# Nanobody side chains at the surface of methylglyoxal synthase

The target was methylglyoxal synthase from Clostridioides difficile.

Target sequence: MNIALVAHDQMKNTMVGFCIGYESILKKYGLYATGTTGKRIMDETELNINRLASGPLGGDQQIGSLIVTQEIDLVIFLRDPLTSQAHETDIQALIRLCDVYHVPIATNLASAEIFIKALDRGELSWREVRKSKSQRI

Starting nanobody, numbered sequentially along the chain: EVQLVESGGGLVQPGGSLTLSCAASGSISNALILAWYRQAPGKKRELVAGILIGGGLNYMDSVKGRFTISRDNAKNSVYLQMNSLRAEDTAVYYCAALLSIGDSLRKYWGQGTLVTVSS

Predicted starting complex, target first:
């Protein structure tokens, strides 16, 4: 199972805090992050991150591609709700892909904590059945 | 600038209880994480319990149901209630705070308090 970690600039510190707090869970899974966020996380943790391009250089589109190919099972996207007007279309595009491909997405820290704990309890195992059924087309 | 001072460590018998306290000299109300770590001899330091900025609590598996992390913003303090202590809980316990200062992250550590669980 693979997790995508995305944070807007104002939320990168919060993302690093989340990864430090839940490192013992996160280390069990494949991790993808945009380049700057991935570097910040690895500087403060022992986690291994598959670093994609930075957001401005197409990292969000790379995450979208991995969603389409069923390579991402959980998205954690910490966004700044107060100043992120320029990025609103990026967020909506990613959410739409998650909706289409039935990928759980957390857009705030509270949801991310609920989802990471659910993942640790095995409550996302239904995704393996879901991916099997999608291949029957 | 923040200084963290732990207290409450000591020698306790198996099955006993201790409360660790961590007093901060600067505000920790906006910390991204307030946490207790521990380090046993010859082992790596490990996260025991944490409070994330949104109030969410996280515990390592071996302490769930026995340990409780809490905070008191009025006293600028963090606590770890440790019940049903076991020999494997013997370690130096460290209070930690992760603060966002501008674009930078700053980690603050206490000096540690020793907890020994022995007959």
């Amino acid at each position: 199972m693979n997790i995508a970690l995305v944070a807007h600039d104002q939320m990168k510190n919060t993302m690093v805090g989340f990864c430090i707090g839940y490192e013992s869970i996160l280390k069990k899974y494949g991790l993808y992050a945009t380049g700057t966020t991935g570097k910040r996380i690895m500087d403060e943790t022992e986690l291994n991150i598959n670093r994609l391009a930075s957001g401005p250089l197409g990292g969000d589109q790379q995450i979208g591609s991995l969603i389409v190919t069923q390579e991402i099972d959980l998205v954690i996207f910490l966004r700044d709700p107060l100043t992120s007007q320029a990025h609103e279309t990026d967020i909506q595009a990613l959410i739409r892909l998650c909706d289409v491909y039935h990928v759980p997405i957390a857009t705030n820290l509270a949801s991310a904590e609920i989802f990471i704990k659910a993942l640790d309890r095995g409550e996302l195992s239904w995704r393996e059945v879901r991916k099997s059924k999608s291949q029957r087309i | 600038e923040v200084q963290l001072v732990e207290s409450g460590g000591g020698l306790v018998q198996p099955g006993g209880s201790l409360t660790l306290s961590c007093a901060a000299s600067g505000s920790i109300s906006n910390a991204l994480i307030l946490a207790w770590y521990r380090q046993a001899p010859g082992k790596k330091r490990e996260l025991v319990a944490g409070i994330l900025i949104g109030g969410g609590l996280n515990y390592m598996d071996s302490v769930k149901g026995r340990f409780t992390i809490s905070r008191d913003n009025a006293k600028n303090s963090v606590y770890l209630q440790m019940n049903s202590l076991r020999a494997e809980d013997t370690a130096v316990y460290y209070c930690a705070a992760l603060l966002s200062i501008g674009d930078s992250l700053r980690k603050y550590w206490g000096q540690g308090t020793l907890v020994t669980v022995s007959s």

All structures and effects described here were computed from predicted models of the interface, and none was measured.

## The CDR loops and the target's helices

The first variant, L52F+D103N+K107T, ranked lower than the starting design. In CDR2, Phe52 kept leucine's contacts with target Phe18, Tyr22 and Glu113 and added Gly21 and Leu109. In CDR3, Asn103 remained peripheral, while Thr107 gave up lysine's salt bridge to target Glu44. Packing against target Asn13 and Ile20 also thinned, so the losses may have outweighed the ring's wider reach.

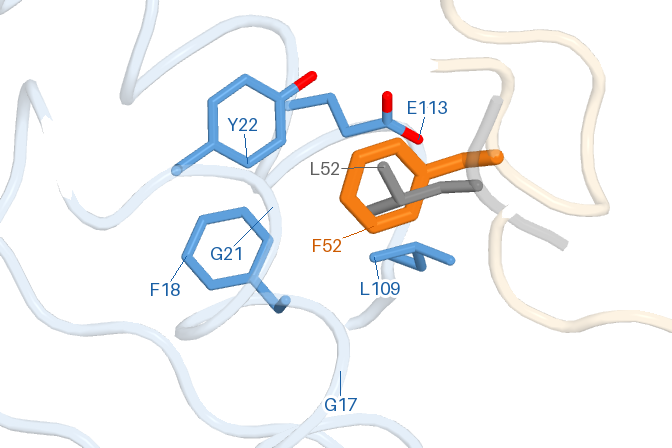
L52F, with the old side chain in gray, the new one in orange and target residues, including Phe18, Tyr22 and Leu109, in blue. These views use one predicted model apiece and draw its polar contacts as dashes; the text counts only contacts that most of the models share.

I53F+G56N+G102Y was predicted to destabilize the complex. Binder Phe53 reached target Gly17, Phe18, Leu109 and Glu113, binder Asn56 hydrogen-bonded to target Tyr22, Glu113 and Lys117, and binder Tyr102 made a backbone hydrogen bond to target Asn13. These positions had previously only grazed the surface. However, binder Leu32, Leu47 and Leu52 each lost packing, suggesting that the additions disturbed the existing fit.

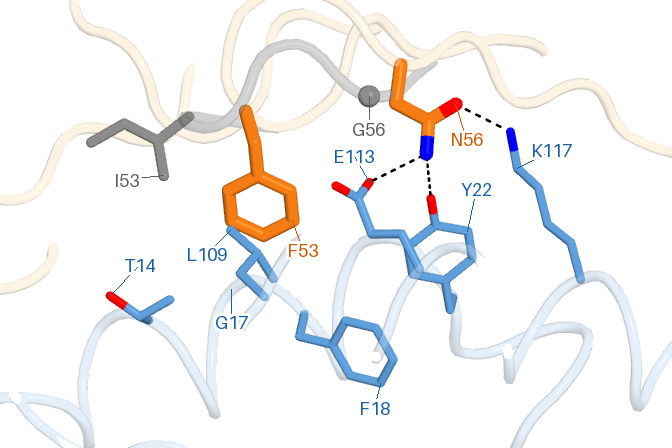
I53F and G56N with target Phe18, Tyr22, Leu109, Glu113 and Lys117.

L52V+S100D+K107S ranked far lower than the start. The binder's shorter Val52 touched target Gly21 but no longer reached Glu113, and binder Ser107 lost the bridge to target Glu44. Asp100 in CDR3 preserved serine's hydrogen bond to target Asn13, though it brought a charge that may be costly to shield from water.

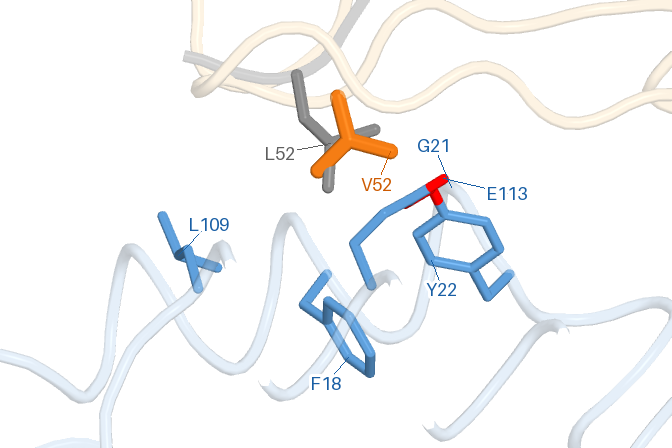
L52V among target Phe18, Gly21, Tyr22, Leu109 and Glu113.

N58L+L105Y+K107N was expected to hurt badly. In the starting nanobody, Asn58 hydrogen-bonded to the backbone of target Gly21, Leu105 lay against target Asn13 and Val16, and Lys107 paired with target Glu44. With all of them replaced, the binder could not be placed reliably, so its new contacts could not be interpreted.

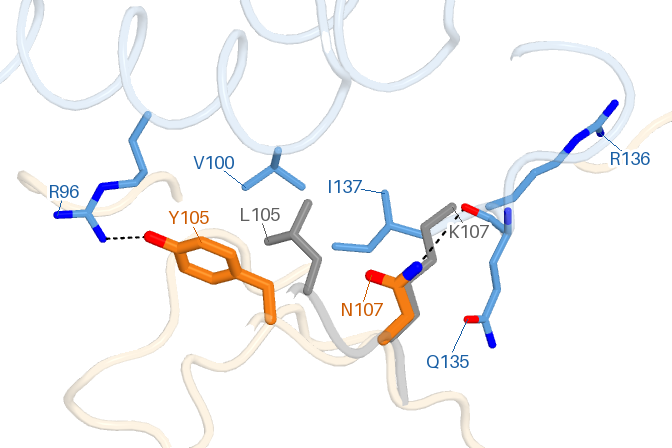
L105Y and K107N, with the old binder laid onto the new pose near target Arg96, Val100 and Arg136.

L32Q+G56H+L105M ranked lower. On the binder, Gln32 added hydrogen bonds to target Thr14, His56 bonded to target Glu113, and Met105 extended leucine's reach to target Arg40. Meanwhile, binder Leu52 lost touch with target Tyr22 and Glu113, and binder Leu57 lost its backbone hydrogen bond to target Lys117. The new polar contacts may have been a poor trade for that CDR2 fit.

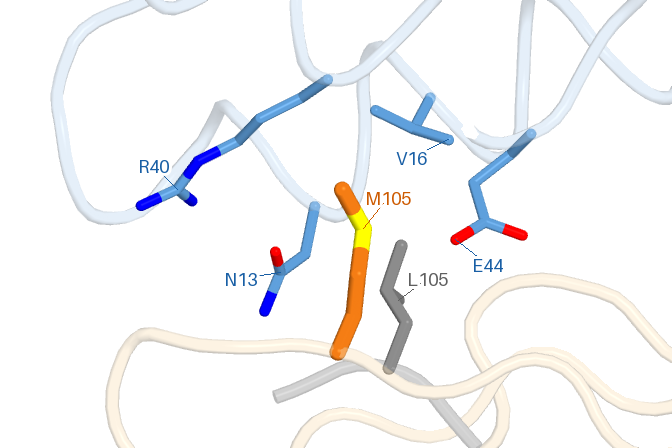
L105M beside target Asn13, Val16, Arg40 and Glu44.

## CDR2 and the surface around target Tyr22 and Lys117

The prediction for G54F+L57D+G102Q was a less stable complex. Binder Phe54 settled against target Leu109, which glycine had only brushed, and binder Asp57 added a salt bridge to the existing backbone bond with target Lys117. Gln102 in CDR3 found no lasting partner. These contacts did not explain the drop, although replacing glycines can restrict the shapes a loop adopts.

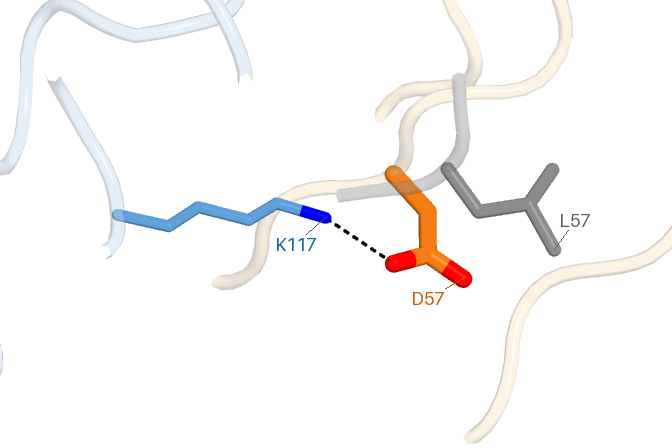
L57D next to target Lys117.

L52N+G54Y+K107Y ranked far lower, and the model gave no trustworthy arrangement of the complex. The swaps put a polar amide where binder Leu52 had met target Phe18 and Tyr22, added bulk near target Leu109, and removed the charge facing target Glu44. Any of these could have contributed. The starting sequence remained the working design.

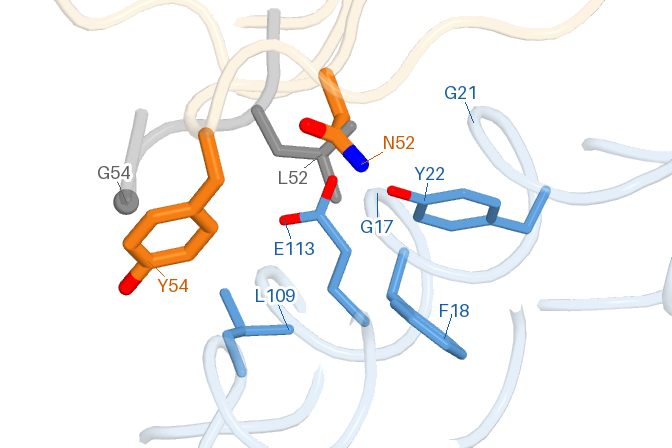
L52N and G54Y with target Phe18, Tyr22, Leu109 and Glu113.

L52F+N58V ranked slightly higher and became the working design. Binder Phe52 covered leucine's patch and spread onto target Gly17, Gly21 and Leu109, where the glycines leave room for a flat ring to approach the helix. Binder Val58 stayed against target Tyr22 but could not make asparagine's hydrogen bond to the Gly21 backbone. Broader packing may have narrowly offset that loss.

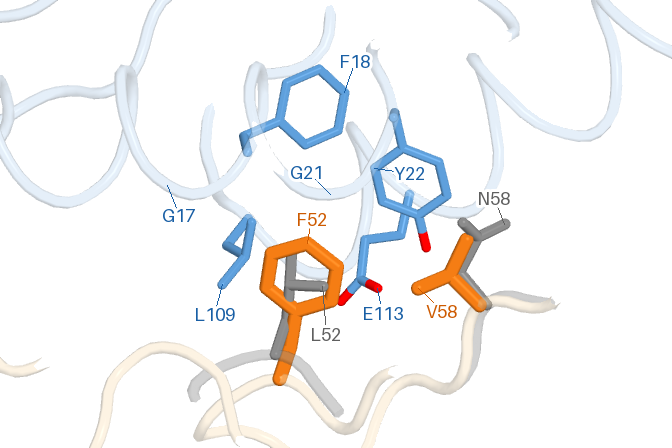
L52F and N58V facing target Gly17, Phe18, Gly21 and Tyr22.

G56F+V58F+S104E was predicted to destabilize the complex greatly. Binder Phe56 met target Ala110 and Glu113, and binder Phe58 added target Gly21, but the neighboring Phe52 lost target Gly21, Tyr22 and Glu113. The CDR2 rings probably competed for space. In CDR3, Glu104 also lost the backbone hydrogen bond that serine had made with target Asn13.

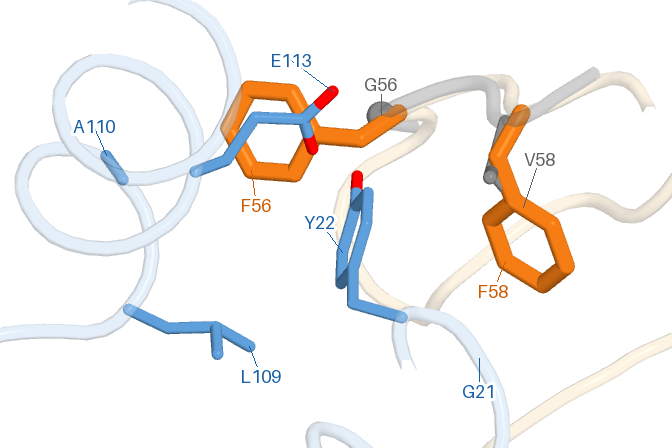
G56F and V58F near target Gly21, Tyr22, Ala110 and Glu113.

F52L+L57T+V58N was predicted to stabilize the complex and was carried forward. Binder Leu52 nestled among target Phe18, Tyr22, Leu109 and Glu113, and binder Asn58 regained its bond to target Gly21. Because these were the starting residues, the new working design differed from the start only by L57T, isolating that swap as helpful in the predictions. Threonine made the same backbone bond to target Lys117 as leucine, so its contacts did not explain the gain. Its preference for extended backbone shapes may have mattered.

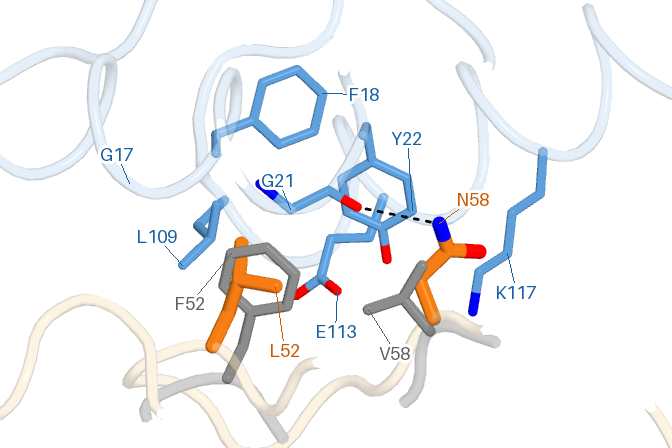
F52L and V58N with target Phe18, Gly21, Tyr22 and Glu113.

T57P+N58F+K107R was expected to hurt. Binder Pro57 retained the backbone bond to target Lys117, and binder Arg107 retained the bridge to target Glu44. Binder Phe58, however, replaced the hydrogen bond to target Gly21 with simple packing, and binder Asp103 lost a backbone bond to target Asn13. These losses, or proline's rigidity, could account for the result.

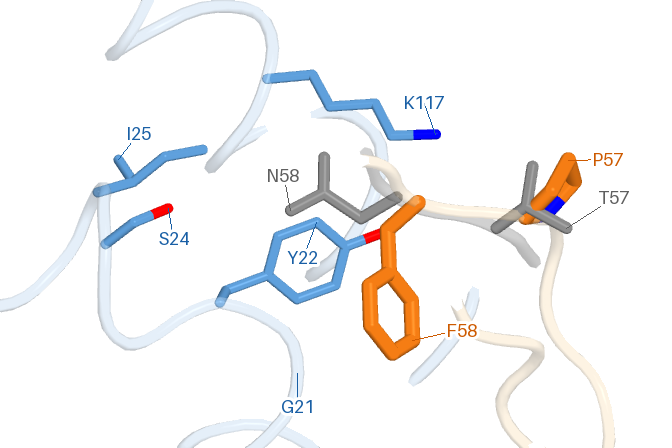
N58F and T57P alongside target Gly21, Tyr22, Ser24 and Lys117.

## CDR1, CDR3 and the helix from target Asn13 to Gly21

L32I+I33L+L98Y ranked higher and became the working design. In CDR1, Ile32 kept target Thr14 while releasing Asn13, and Leu33 reached target Gly21 as well as Ile20. In CDR3, Tyr98 rested against target Ile20, which leucine had hardly reached. Fuller hydrophobic coverage of this helix is a plausible cause, though no swap was tested alone. Elsewhere, binder Lys64 gained a salt bridge to target Asp120, while binder Lys107 lost its bridge to target Glu44, which was evidently not essential.

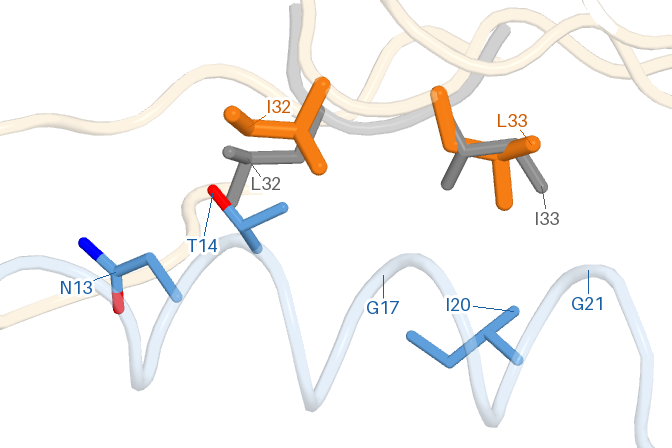
L32I and I33L along target Asn13, Thr14, Gly17, Ile20 and Gly21.

With T57K+S100I+I101Q, the design ranked lower. Binder Lys57 kept the backbone bond to target Lys117, and binder position 101 went from marginal contact to none that persisted. Binder Ile100 still touched target Asn13 but lacked serine's hydrogen-bonding hydroxyl. Backbone bonds from binder Gly102 and Ser104 to target Asn13, and from binder Asp103 to target Arg40, also disappeared, suggesting that CDR3's polar network had loosened.

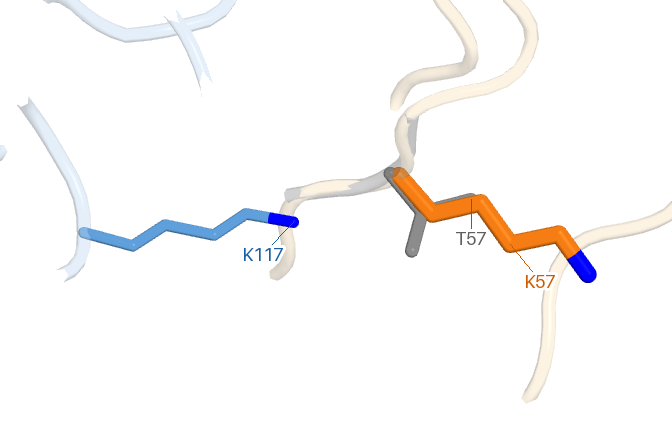
T57K beside target Lys117.

I53Y+Y98I+S100H was expected to hurt substantially. The swapped binder residues kept their predecessors' roles: Tyr53 skimmed target Leu109, Ile98 met target Ile20, and His100 hydrogen-bonded to target Asn13. The losses appeared elsewhere, as binder Ile32, Leu33 and Leu52 parted from target Thr14, Gly21 and Phe18, respectively. The altered shapes may have shifted how the loops sat on the helix.

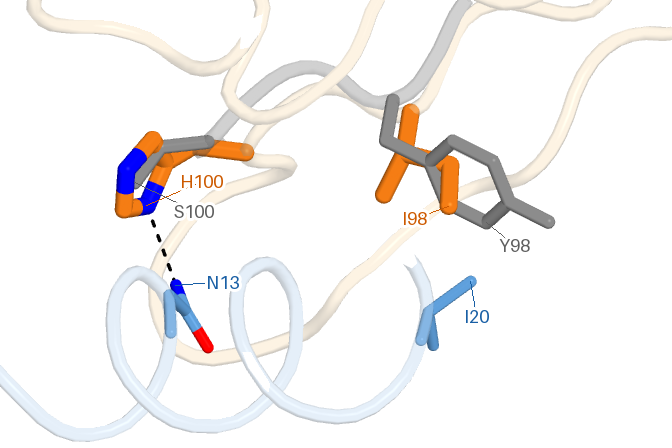
S100H and Y98I with target Asn13 and Ile20.

## CDR2 and the helix bearing target Glu113

L52H+T57D+L105M was predicted to destabilize the complex. Binder His52 put a more polar group against target Phe18 and Tyr22 and lost Leu109, while binder Met105 kept target Val16 but lost Asn13. Binder Asp57 again formed a salt bridge with target Lys117, which apparently did not make up for the other changes.

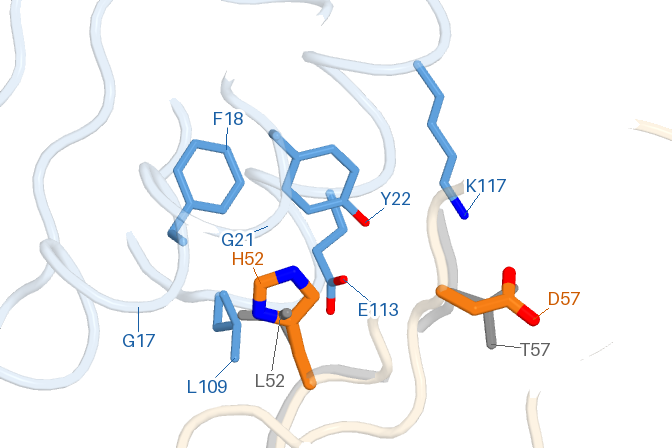
L52H and T57D among target Phe18, Tyr22, Leu109 and Lys117.

L52F+G56F+T57L ranked far lower than the working design. Binder Phe52 gained target Gly21 but lost Leu109, and binder Phe56 pressed against target Ala110 and Glu113. Binder Leu57 kept its backbone bond but undid the earlier threonine swap. Binder Leu33 also lost target Gly21, and binder Lys64 its salt bridge, consistent with a bulkier CDR2 displacing other parts of the nanobody.

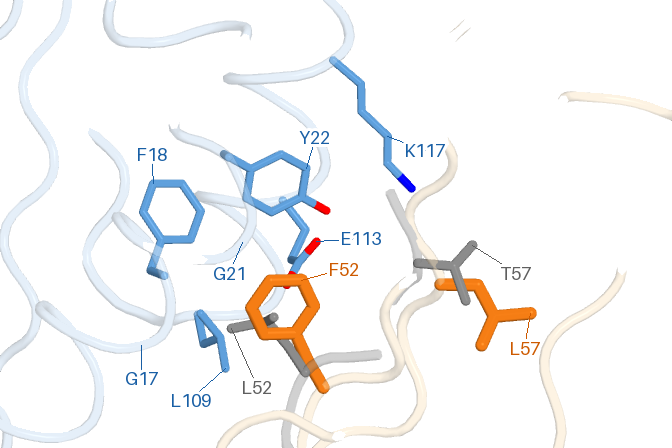
L52F and T57L facing target Phe18, Gly21, Tyr22 and Lys117.

For I32N+G56R+N58L, the prediction was strong destabilization. Binder Asn32 touched target Asn13 in place of Thr14, and binder Arg56 formed a salt bridge with target Glu113. Binder Leu58 could not hydrogen-bond to target Gly21, and binder Thr57 lost its backbone bond to target Lys117. As in other variants that replaced Gly56, a new contact there came with losses nearby.

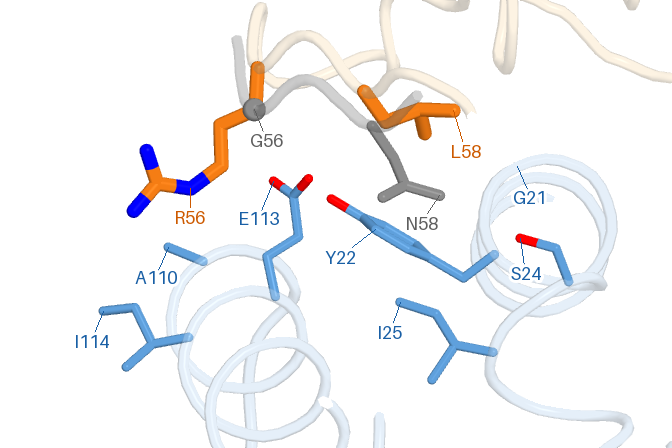
N58L and G56R near target Gly21, Tyr22, Ala110 and Glu113.

## The interface as a whole

The best design overall carried L32I+I33L+L57T+L98Y. It ranked far higher than the start, and its interface was predicted with confidence.

Final sequence: EVQLVESGGGLVQPGGSLTLSCAASGSISNAILLAWYRQAPGKKRELVAGILIGGGTNYMDSVKGRFTISRDNAKNSVYLQMNSLRAEDTAVYYCAAYLSIGDSLRKYWGQGTLVTVSS

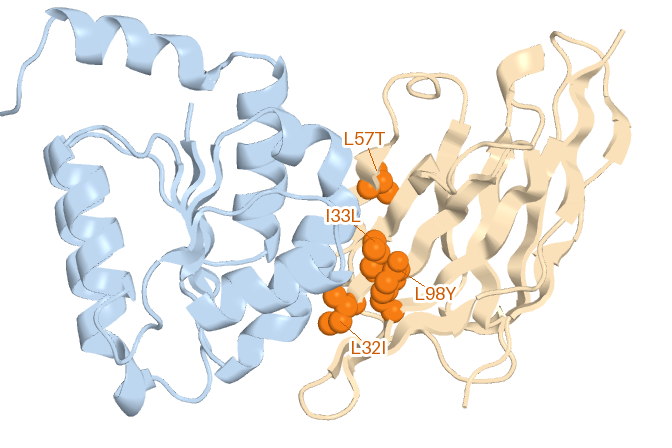
The whole final complex, with the target in pale blue, the binder in pale orange and the side chains that differ from the start as orange spheres.

Against this target, the predictions favored a hydrophobic center bordered by hydrogen bonds. Binder position 52 suited leucine, which met target Phe18, Tyr22, Leu109 and Glu113. Phenylalanine there depended on its companions, and variants with smaller or more polar residues ranked lower. Binder Ile32, Leu33 and Tyr98 were favored as a group for covering target Thr14, Ile20 and Gly21, with binder Leu105 against target Val16.

Around that center, the predictions favored small, neutral polar residues on the binder: Thr57 with its backbone bond to target Lys117, Asn58 bonding to target Gly21, and Ser100 joining the CDR3 backbone around target Asn13. Of these, only Thr57 had its benefit isolated. Framework Lys44, Asp61 and Lys64 formed modelled salt bridges with target Glu46, Lys28 and Asp120, respectively, but were never varied.

The predictions disfavored variants that replaced binder Gly56 or Ser100, put leucine or phenylalanine at position 58, or added aromatic rings at 53 or 54, although those swaps always came with others. They generally favored preserving the fit of all the loops over adding a hydrogen bond or salt bridge at its expense.